The starting design is a 73-residue minibinder that lays its second and fourth helices against a largely helical patch of a nucleotidyltransferase domain-containing protein from TACK group archaea.

Target: MRESDKMKLKKKIGEVLERRGEIIAAYLYGSTVKGYEGKGSDIDVGLLLREDFEADVLYPARIAGEIREGCNLDQEVDVRILNMMPCRFLHQVIKEGEVILSADDEKRVKFETSVIDKYMDLKPFYDQYDEKRKERLLKCA

Starting binder: QTFAELIQEKVKQAPDEYELFDEMLEILFKMVDNGLSKETVKEIFDEVDFDKFEDDPEELKEDFLEVFELMAQ

Predicted complex (target, then binder):
């Protein structure tokens, strides 16, 4: 995706989402942000929600539908709630993703700082596991 | 809920091995906090069906066990 098209997409998604009171921040991540889009690539959106909001099981699908319709998209939209996702996933969204909407900057920055701090504590374990998997794959080659 | 049941649940939920390991870190810390021996942790892993990711999961279990040992230092 060209950079100008990505900027238009982020703006449109932001306009769809900004009127909702439950969203602290929204992120665009995955292949769309990295500039690599394989066949059937989704648009990946991550939502940080207020702690007192209770999302039902259909909430991610409803938001995905609102984005797809409101932005007139041909691509599928995947929505994930970030609040309880695993640390490496969250760190990847923060590091490699792009902010679409920040309704509460203070809460967003607190969330990001907490994820980065936890990731740095866990990094030695991620690194050891990743190295062992790499060694295993090389033995089988 | 036992550790084996919790791990089995994470195996079913995880879309790939990287997300599985990310979920496993909290479980491994709990095992360390509970003072489990390496042998007990190995027995727990042997109760779990990892076939979703590996036909022969012994190396996967060994990789998890090595991380457990690093945590326990």
């Amino acid at each position: 995706m060209r950079e100008s098209d990505k900027m238009k997409l982020k703006k449109k998604i932001g306009e769809v989402l900004e009127r909702r009171g439950e969203i602290i921040a929204a992120y665009l991540y995955g292949s769309t942000v990295k500039g690599y889009e394989g066949k059937g690539s989704d648009i990946d959106v991550g939502l940080l929600l207020r702690e007192d909001f209770e999302a039902d099981v259909l909430y991610p699908a409803r938001i995905a539908g609102e984005i797809r319709e409101g932005c007139n998209l041909d691509q599928e939209v995947d929505v994930r709630i970030l609040n309880m996702m695993p640390c490496r996933f969250l760190h990847q969204v923060i590091k490699e993703g792009e902010v679409i909407l920040s309704a509460d900057d203070e809460k967003r920055v607190k969330f990001e700082t907490s994820v980065i701090d936890k990731y740095m504590d866990l990094k030695p374990f991620y690194d050891q596991y990743d190295e062992k998997r790499k060694e295993r794959l090389l033995k089988c080659a | 809920q036992t550790f084996a049941e919790l791990i089995q649940e994470k195996v079913k939920q995880a879309p790939d091995e990287y997300e599985l390991f990310d979920e496993m870190l909290e479980i491994l810390f709990k095992m360390v906090d509970n003072g489990l021996s390496k042998e007990t942790v190995k027995e727990i892993f042997d109760e779990v069906d990892f076939d979703k990711f590996e036909d022969d999961p012994e190396e996967l279990k060994e990789d998890f066990l090595e991380v457990f040992e690093l945590m326990a230092q």

Residues numbered up to 73 are the binder's, and every higher number here is the target's. Binder Phe21, Leu25, Phe29, Leu60, Phe64, Val67, Leu70 and Met71 cover a hydrophobic strip formed by target Leu122, Phe125, Tyr126 and Tyr129. Asp22 hydrogen-bonds to the target backbone from Cys87 to Phe89, while glutamates around the rim pair with Arg80, Lys132, Arg133 and Arg136. All structures, and all gains, losses and ties in binding, are computational estimates.

Following Phe21His/Glu23His, predicted binding is reduced. Phe21 lay against target Phe125, Tyr126 and Tyr129, and Glu23 against Pro86. The variant cannot be placed reliably, so I can only suspect that a polar imidazole sits poorly among those rings.

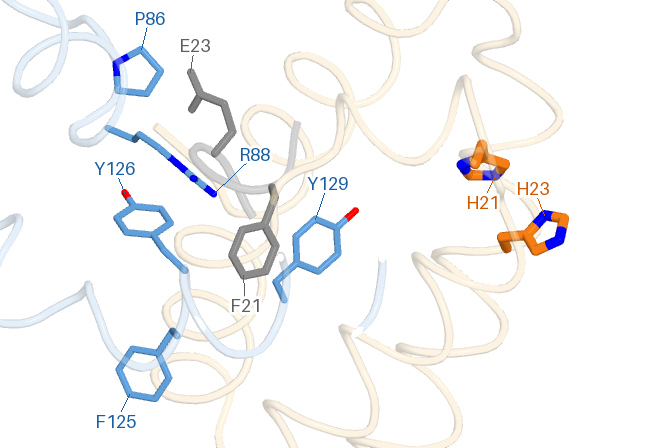
Phe21His/Glu23His overlaid on the earlier pose near target Pro86, Phe125, Tyr126 and Tyr129, with old side chains gray, new ones orange and target residues blue. The close-ups each come from a single predicted structure, whose polar contacts are dashed; a bond that most other predictions lack is treated as absent in the text.

As far as predicted binding goes, Phe21Val/Leu60Gln is neutral. The smaller valine keeps only Tyr129 of the three target rings, but Gln60 hydrogen-bonds to that tyrosine where leucine merely packed, and Tyr18 picks up target Arg88. These gains may offset the lost packing. The starting sequence remains the working design.

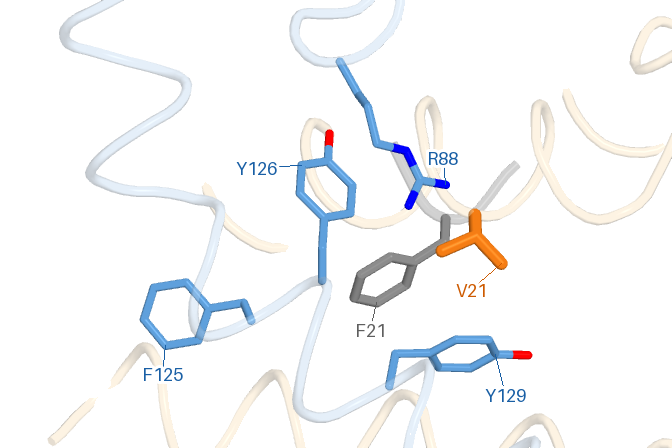
Phe21Val beside target Arg88, Phe125, Tyr126 and Tyr129.

Glu19Asp/Glu23Asp leaves the binder, as modelled, about as sticky as before. Shortened by one methylene, residue 19 trades its salt bridge with target Arg80 for contact with Pro86, which residue 23 lets go. Neither original contact seems essential, and the mutations are not kept.

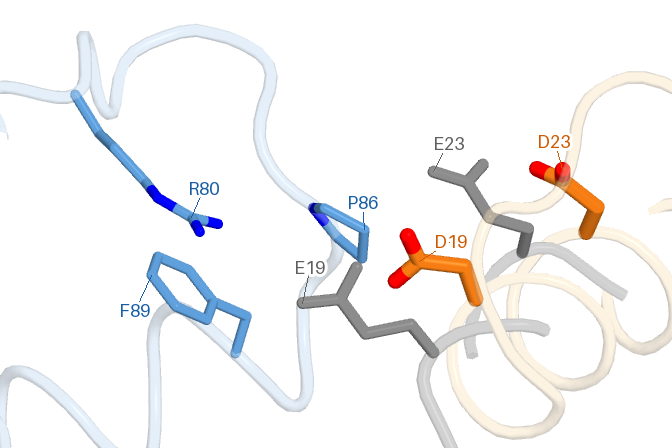
Glu19Asp/Glu23Asp with target Arg80, Pro86 and Phe89.

In the Glu23Lys/Val67His variant, predicted recognition is far poorer than in the working design. Glu23 touched target Pro86 and Val67 touched Phe125, and now no dependable pose emerges. A positive charge near target Arg80 and Arg88 could be responsible, as could a polar ring on the hydrophobic strip.

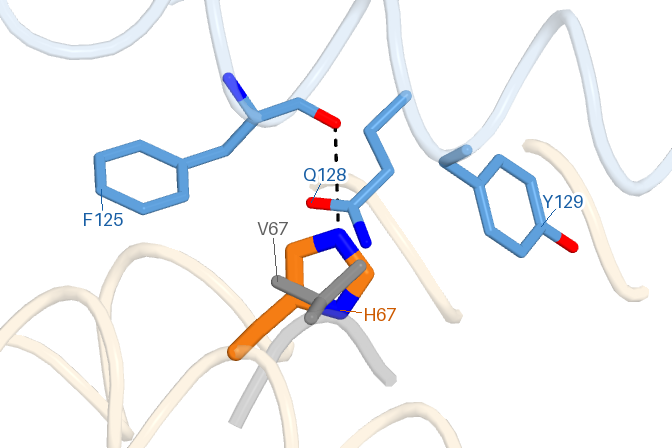
Val67His near target Phe125, Gln128 and Tyr129.

The Glu54Asn/Val67Leu mutant is expected to bind less avidly than the working design. Asparagine lacks the charge that paired Glu54 with target Arg136, and leucine may crowd Phe125 where valine fitted. The placement is again too uncertain to tell.

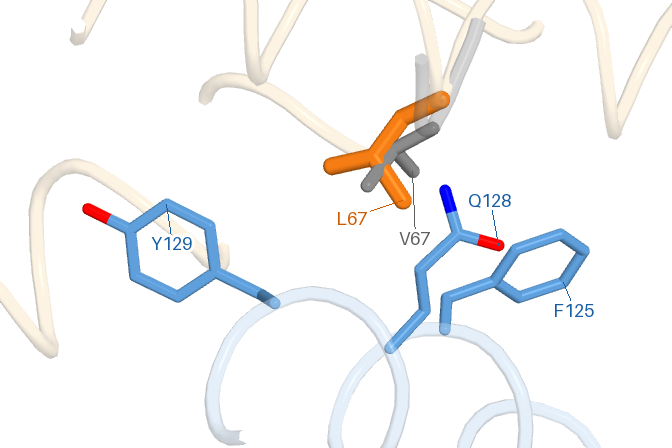
Val67Leu near target Phe125, Gln128 and Tyr129.

If Pro15Tyr/Glu23His is tested, it is predicted to come out ahead. Tyr15 grazes target Arg80 from a loop position that had no steady contact, and His23 takes over the packing on Pro86. Asp55 gains a salt bridge to Arg133, while Glu54 loses Arg136 and Leu60 loosens from Tyr129. These shifts do not clearly explain the gain, but His23 is evidently acceptable, which points to His21 as the earlier liability. This becomes the working design.

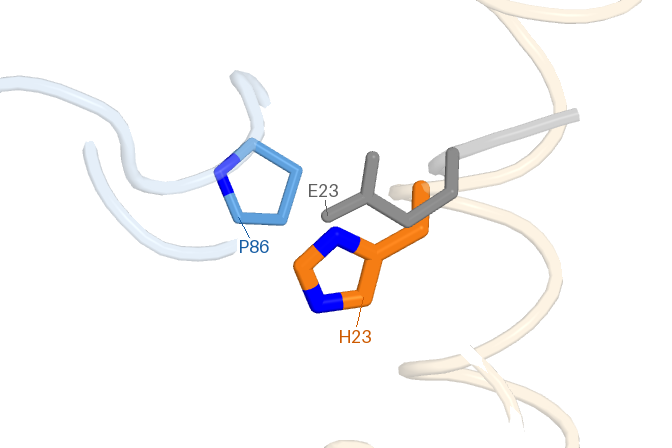
Glu23His beside target Pro86.

Following Phe21His/Leu60Ile, computed binding drops sharply. The binder adopts a different pose, with His21 on target Val109 instead of the three aromatic rings. Ile60 has no steady partner, where leucine brushed Tyr129 and Arg133.

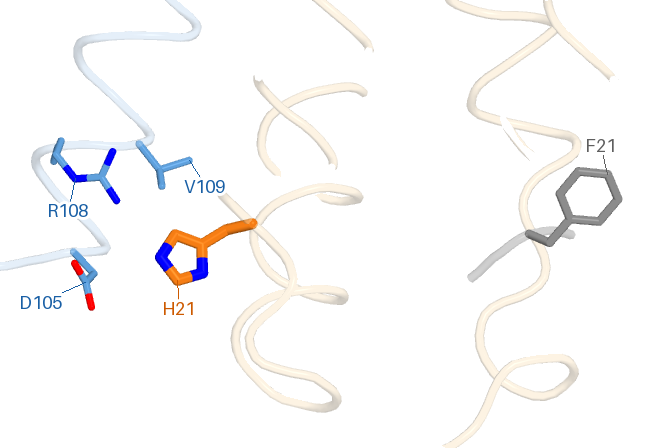
Phe21His near target Asp105, Arg108 and Val109, with the old binder laid onto the new pose.

For predicted binding, Phe21His/Leu25Ile is strongly detrimental. Both original side chains lay on the hydrophobic strip, Leu25 spanning target Leu122, Phe125 and Tyr126. In the altered pose, His21 hydrogen-bonds to Arg108 and rests on Val109, while Ile25 only skims Glu112, Thr113 and Ile116. The cost of the isoleucine itself cannot be separated out.

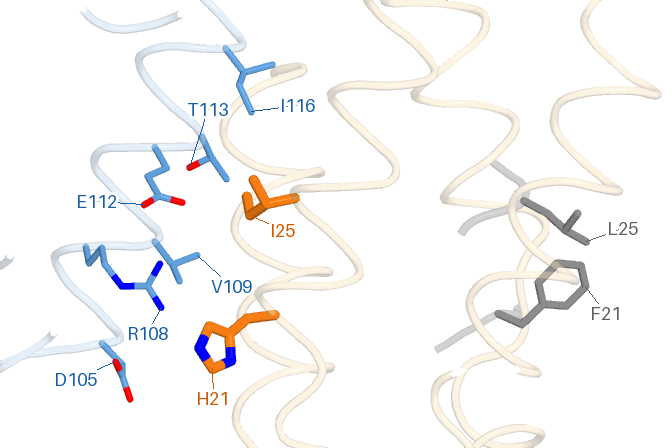
Phe21His/Leu25Ile near target Arg108, Val109, Glu112, Thr113 and Ile116, with the old binder laid onto the new pose.

Phe21His/Glu26Asp makes the modelled binder much less sticky. Residue 26 has no steady contact before or after, while His21 again leaves the aromatic rings for target Val109 in a changed pose. Since valine was tolerated at 21 alongside Gln60, I suspect histidine's polarity matters more than its size.

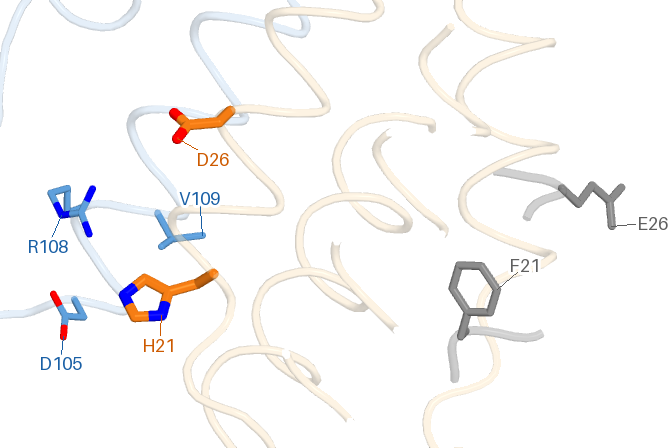
Phe21His/Glu26Asp near target Asp105, Arg108 and Val109, with the old binder laid onto the new pose.

In the Phe50Tyr/Phe64Leu variant, predicted recognition improves over the working design. Residue 50 has no steady target contact in either form, and Leu64 gives up the phenylalanine's contact with target Tyr129, so the benefit is probably indirect. Helix 2 resettles: Phe21 keeps only Tyr129, Glu19 reaches Pro86, His23 reaches Met85, and Asp22 trades its Cys87 backbone bond for a salt bridge to Arg88. Both mutations are carried forward. In this new working design, Glu26 also pairs with target Lys118, hydrogen-bonds to the Cys87 backbone and lies against Pro86 and Leu122.

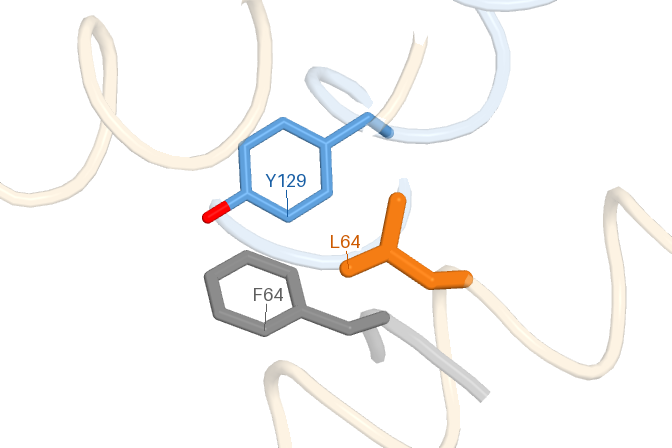
Phe64Leu beside target Tyr129.

The Glu17Gln/Glu26Phe mutant is expected to bind far less avidly. Gln17 loses the salt bridge to target Arg133 and only brushes Tyr129. Phe26 can replace neither the charge pairing with Lys118 nor the backbone hydrogen bond, and finds no steady contact. Phe21 regains Phe125 and Tyr126, but apparently that cannot make up for the lost carboxylates.

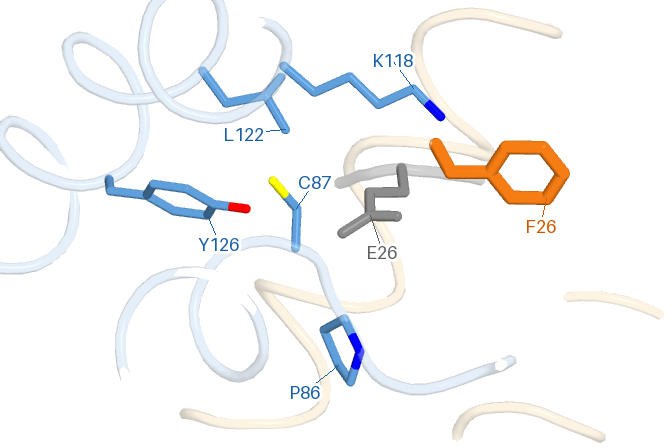
Glu26Phe near target Pro86, Cys87, Lys118, Leu122 and Tyr126.

Put to the test, Lys10Met/Glu59Trp is predicted to fall behind the working design. Met10 loses the lysine's light touch on target Met84. Trp59 lies against Tyr129 and Arg136 but forfeits the salt bridge to that arginine, suggesting that charge is worth more than bulk at this rim.

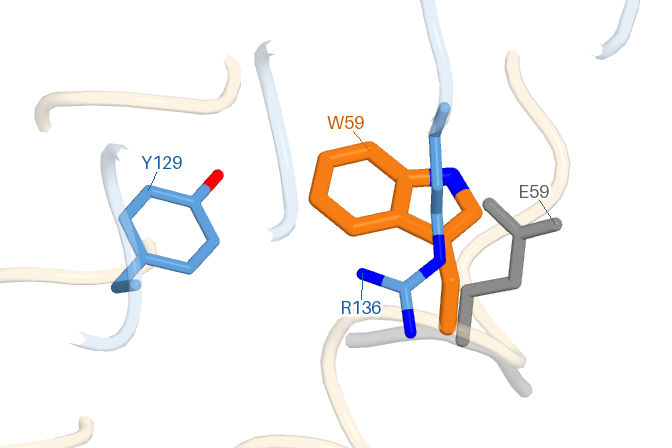
Glu59Trp with target Tyr129 and Arg136.

Following Phe21His/Glu26Asp, now on the Tyr50/Leu64 background, computed binding is greatly reduced. The pose changes, taking residue 21 from target Tyr129 to Asp105 and Val109, and Asp26 keeps none of the glutamate's contacts. Because His21 has accompanied such displacement before, this says little about aspartate itself.

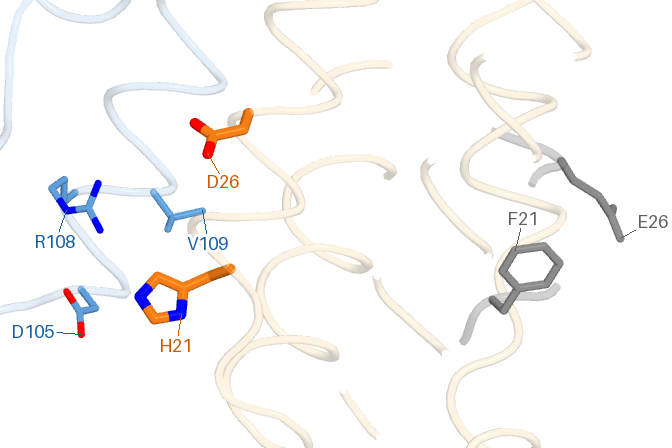
Phe21His/Glu26Asp near target Asp105, Arg108 and Val109, with the old binder laid onto the new pose.

As far as predicted binding goes, Gln13Asn/Glu26Lys is very detrimental. The shorter Asn13 loses the glutamine's packing and backbone hydrogen bond at target Met84. Lys26 drops all of the glutamate's contacts, plausibly because it brings a positive charge toward Lys118. His23 also comes off Met85 and Pro86, and Asp22 loses its salt bridge to Arg88.

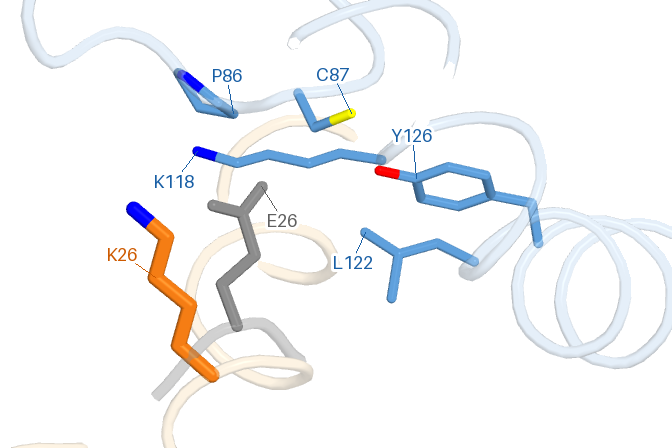
Glu26Lys near target Pro86, Cys87, Lys118, Leu122 and Tyr126.

Glu26Ser/Tyr50Phe renders the binder far less sticky in the prediction. Serine, short and uncharged, holds neither target Lys118 nor Cys87, and the salt bridges from Glu19 to Arg80 and Asp22 to Arg88 go too. Residue 50 still has no steady contact, though its reversion could act indirectly. The loss of Glu26 is the common thread in several large drops, but it is never tested alone.

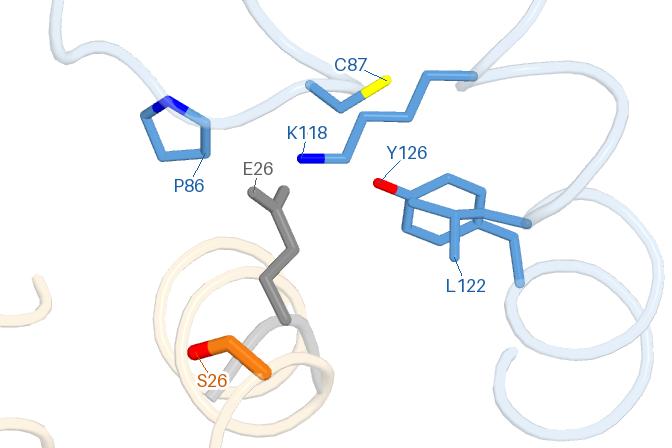
Glu26Ser near target Pro86, Cys87, Lys118, Leu122 and Tyr126.

In the Tyr15Arg/Glu66Asp variant, modelled recognition is better than in the working design. Where tyrosine only grazed target Arg80, Arg15 lies against it and forms a salt bridge with Asp78, which may outweigh having two positive charges so close. Asp66 keeps the salt bridge to Lys132 and adds a backbone hydrogen bond with Gln128. Either could be helping, and both join the working design.

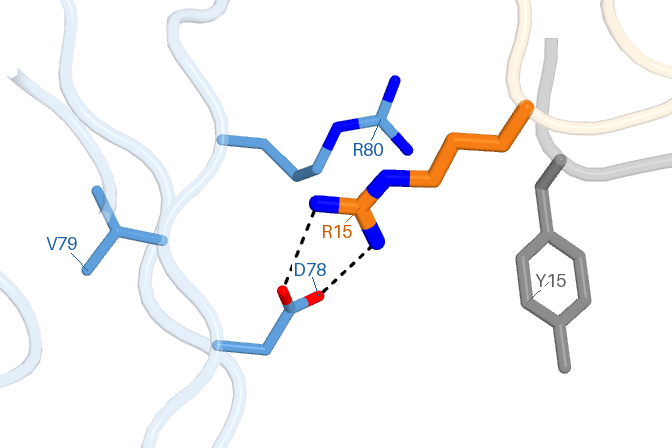
Tyr15Arg with target Asp78, Val79 and Arg80.

The Leu60Ile/Leu70Gln mutant is expected to bind more avidly than the working design. Ile60 packs against target Tyr129, which leucine had ceased to hold. Gln70 swaps packing on Phe125 and Gln128 for a hydrogen bond to Gln128, a reasonable match for the polar edge of the strip. Lys10 also gains a bond to the Met84 backbone, while Met71 leaves Phe125. Both mutations are kept, and the earlier drop with Ile60 now looks more like the doing of His21.

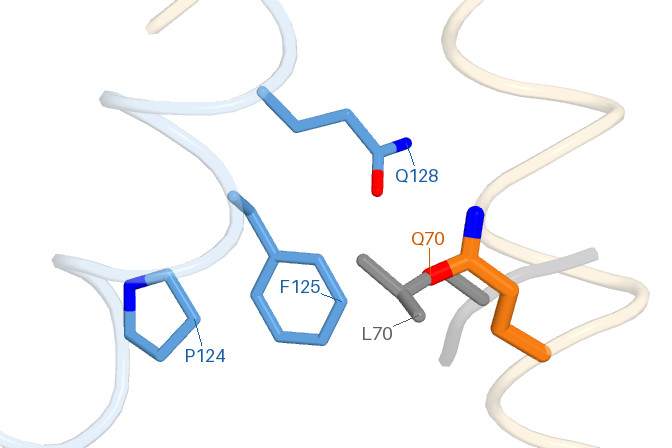
Leu70Gln with target Pro124, Phe125 and Gln128.

That design is the best of the run, with a confidently modelled interface and far better predicted binding than the start. It carries Pro15Arg/Glu23His/Phe50Tyr/Leu60Ile/Phe64Leu/Glu66Asp/Leu70Gln.

Final binder: QTFAELIQEKVKQARDEYELFDHMLEILFKMVDNGLSKETVKEIFDEVDYDKFEDDPEEIKEDLLDVFEQMAQ

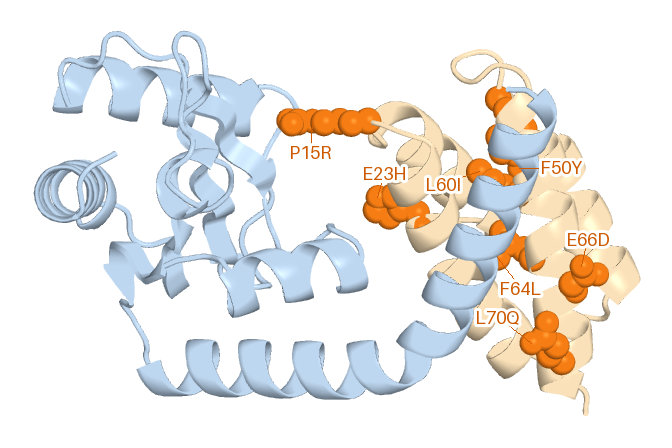
The whole final complex, with the target pale blue, the binder pale orange and side chains that differ from the start as orange spheres.

The predictions favor a hydrophobic center over target Leu122, Phe125, Tyr126 and Tyr129, supplied by binder Phe21, Leu25, Phe29, Ile60 and Val67. Around it they favor carboxylates facing the target's basic residues: Glu26 for Lys118 and the Cys87 backbone, Asp22 for Arg88, Glu17 and Asp56 for Arg133, and Asp63 and Asp66 for Lys132, with Asp63 also reaching Arg136. At the edges, the preferred designs have arginine at 15 for target Asp78, histidine at 23 on Met85 and Pro86, and glutamine at 70 for Gln128. Away from direct contact, they carry Tyr50 and Leu64 together.

The mutations came in pairs, so the warnings are inferences. The clearest are against histidine at 21 and against replacing Glu26. With less certainty, the predictions also disfavor larger side chains at 67 and giving up the acids at 17 and 59.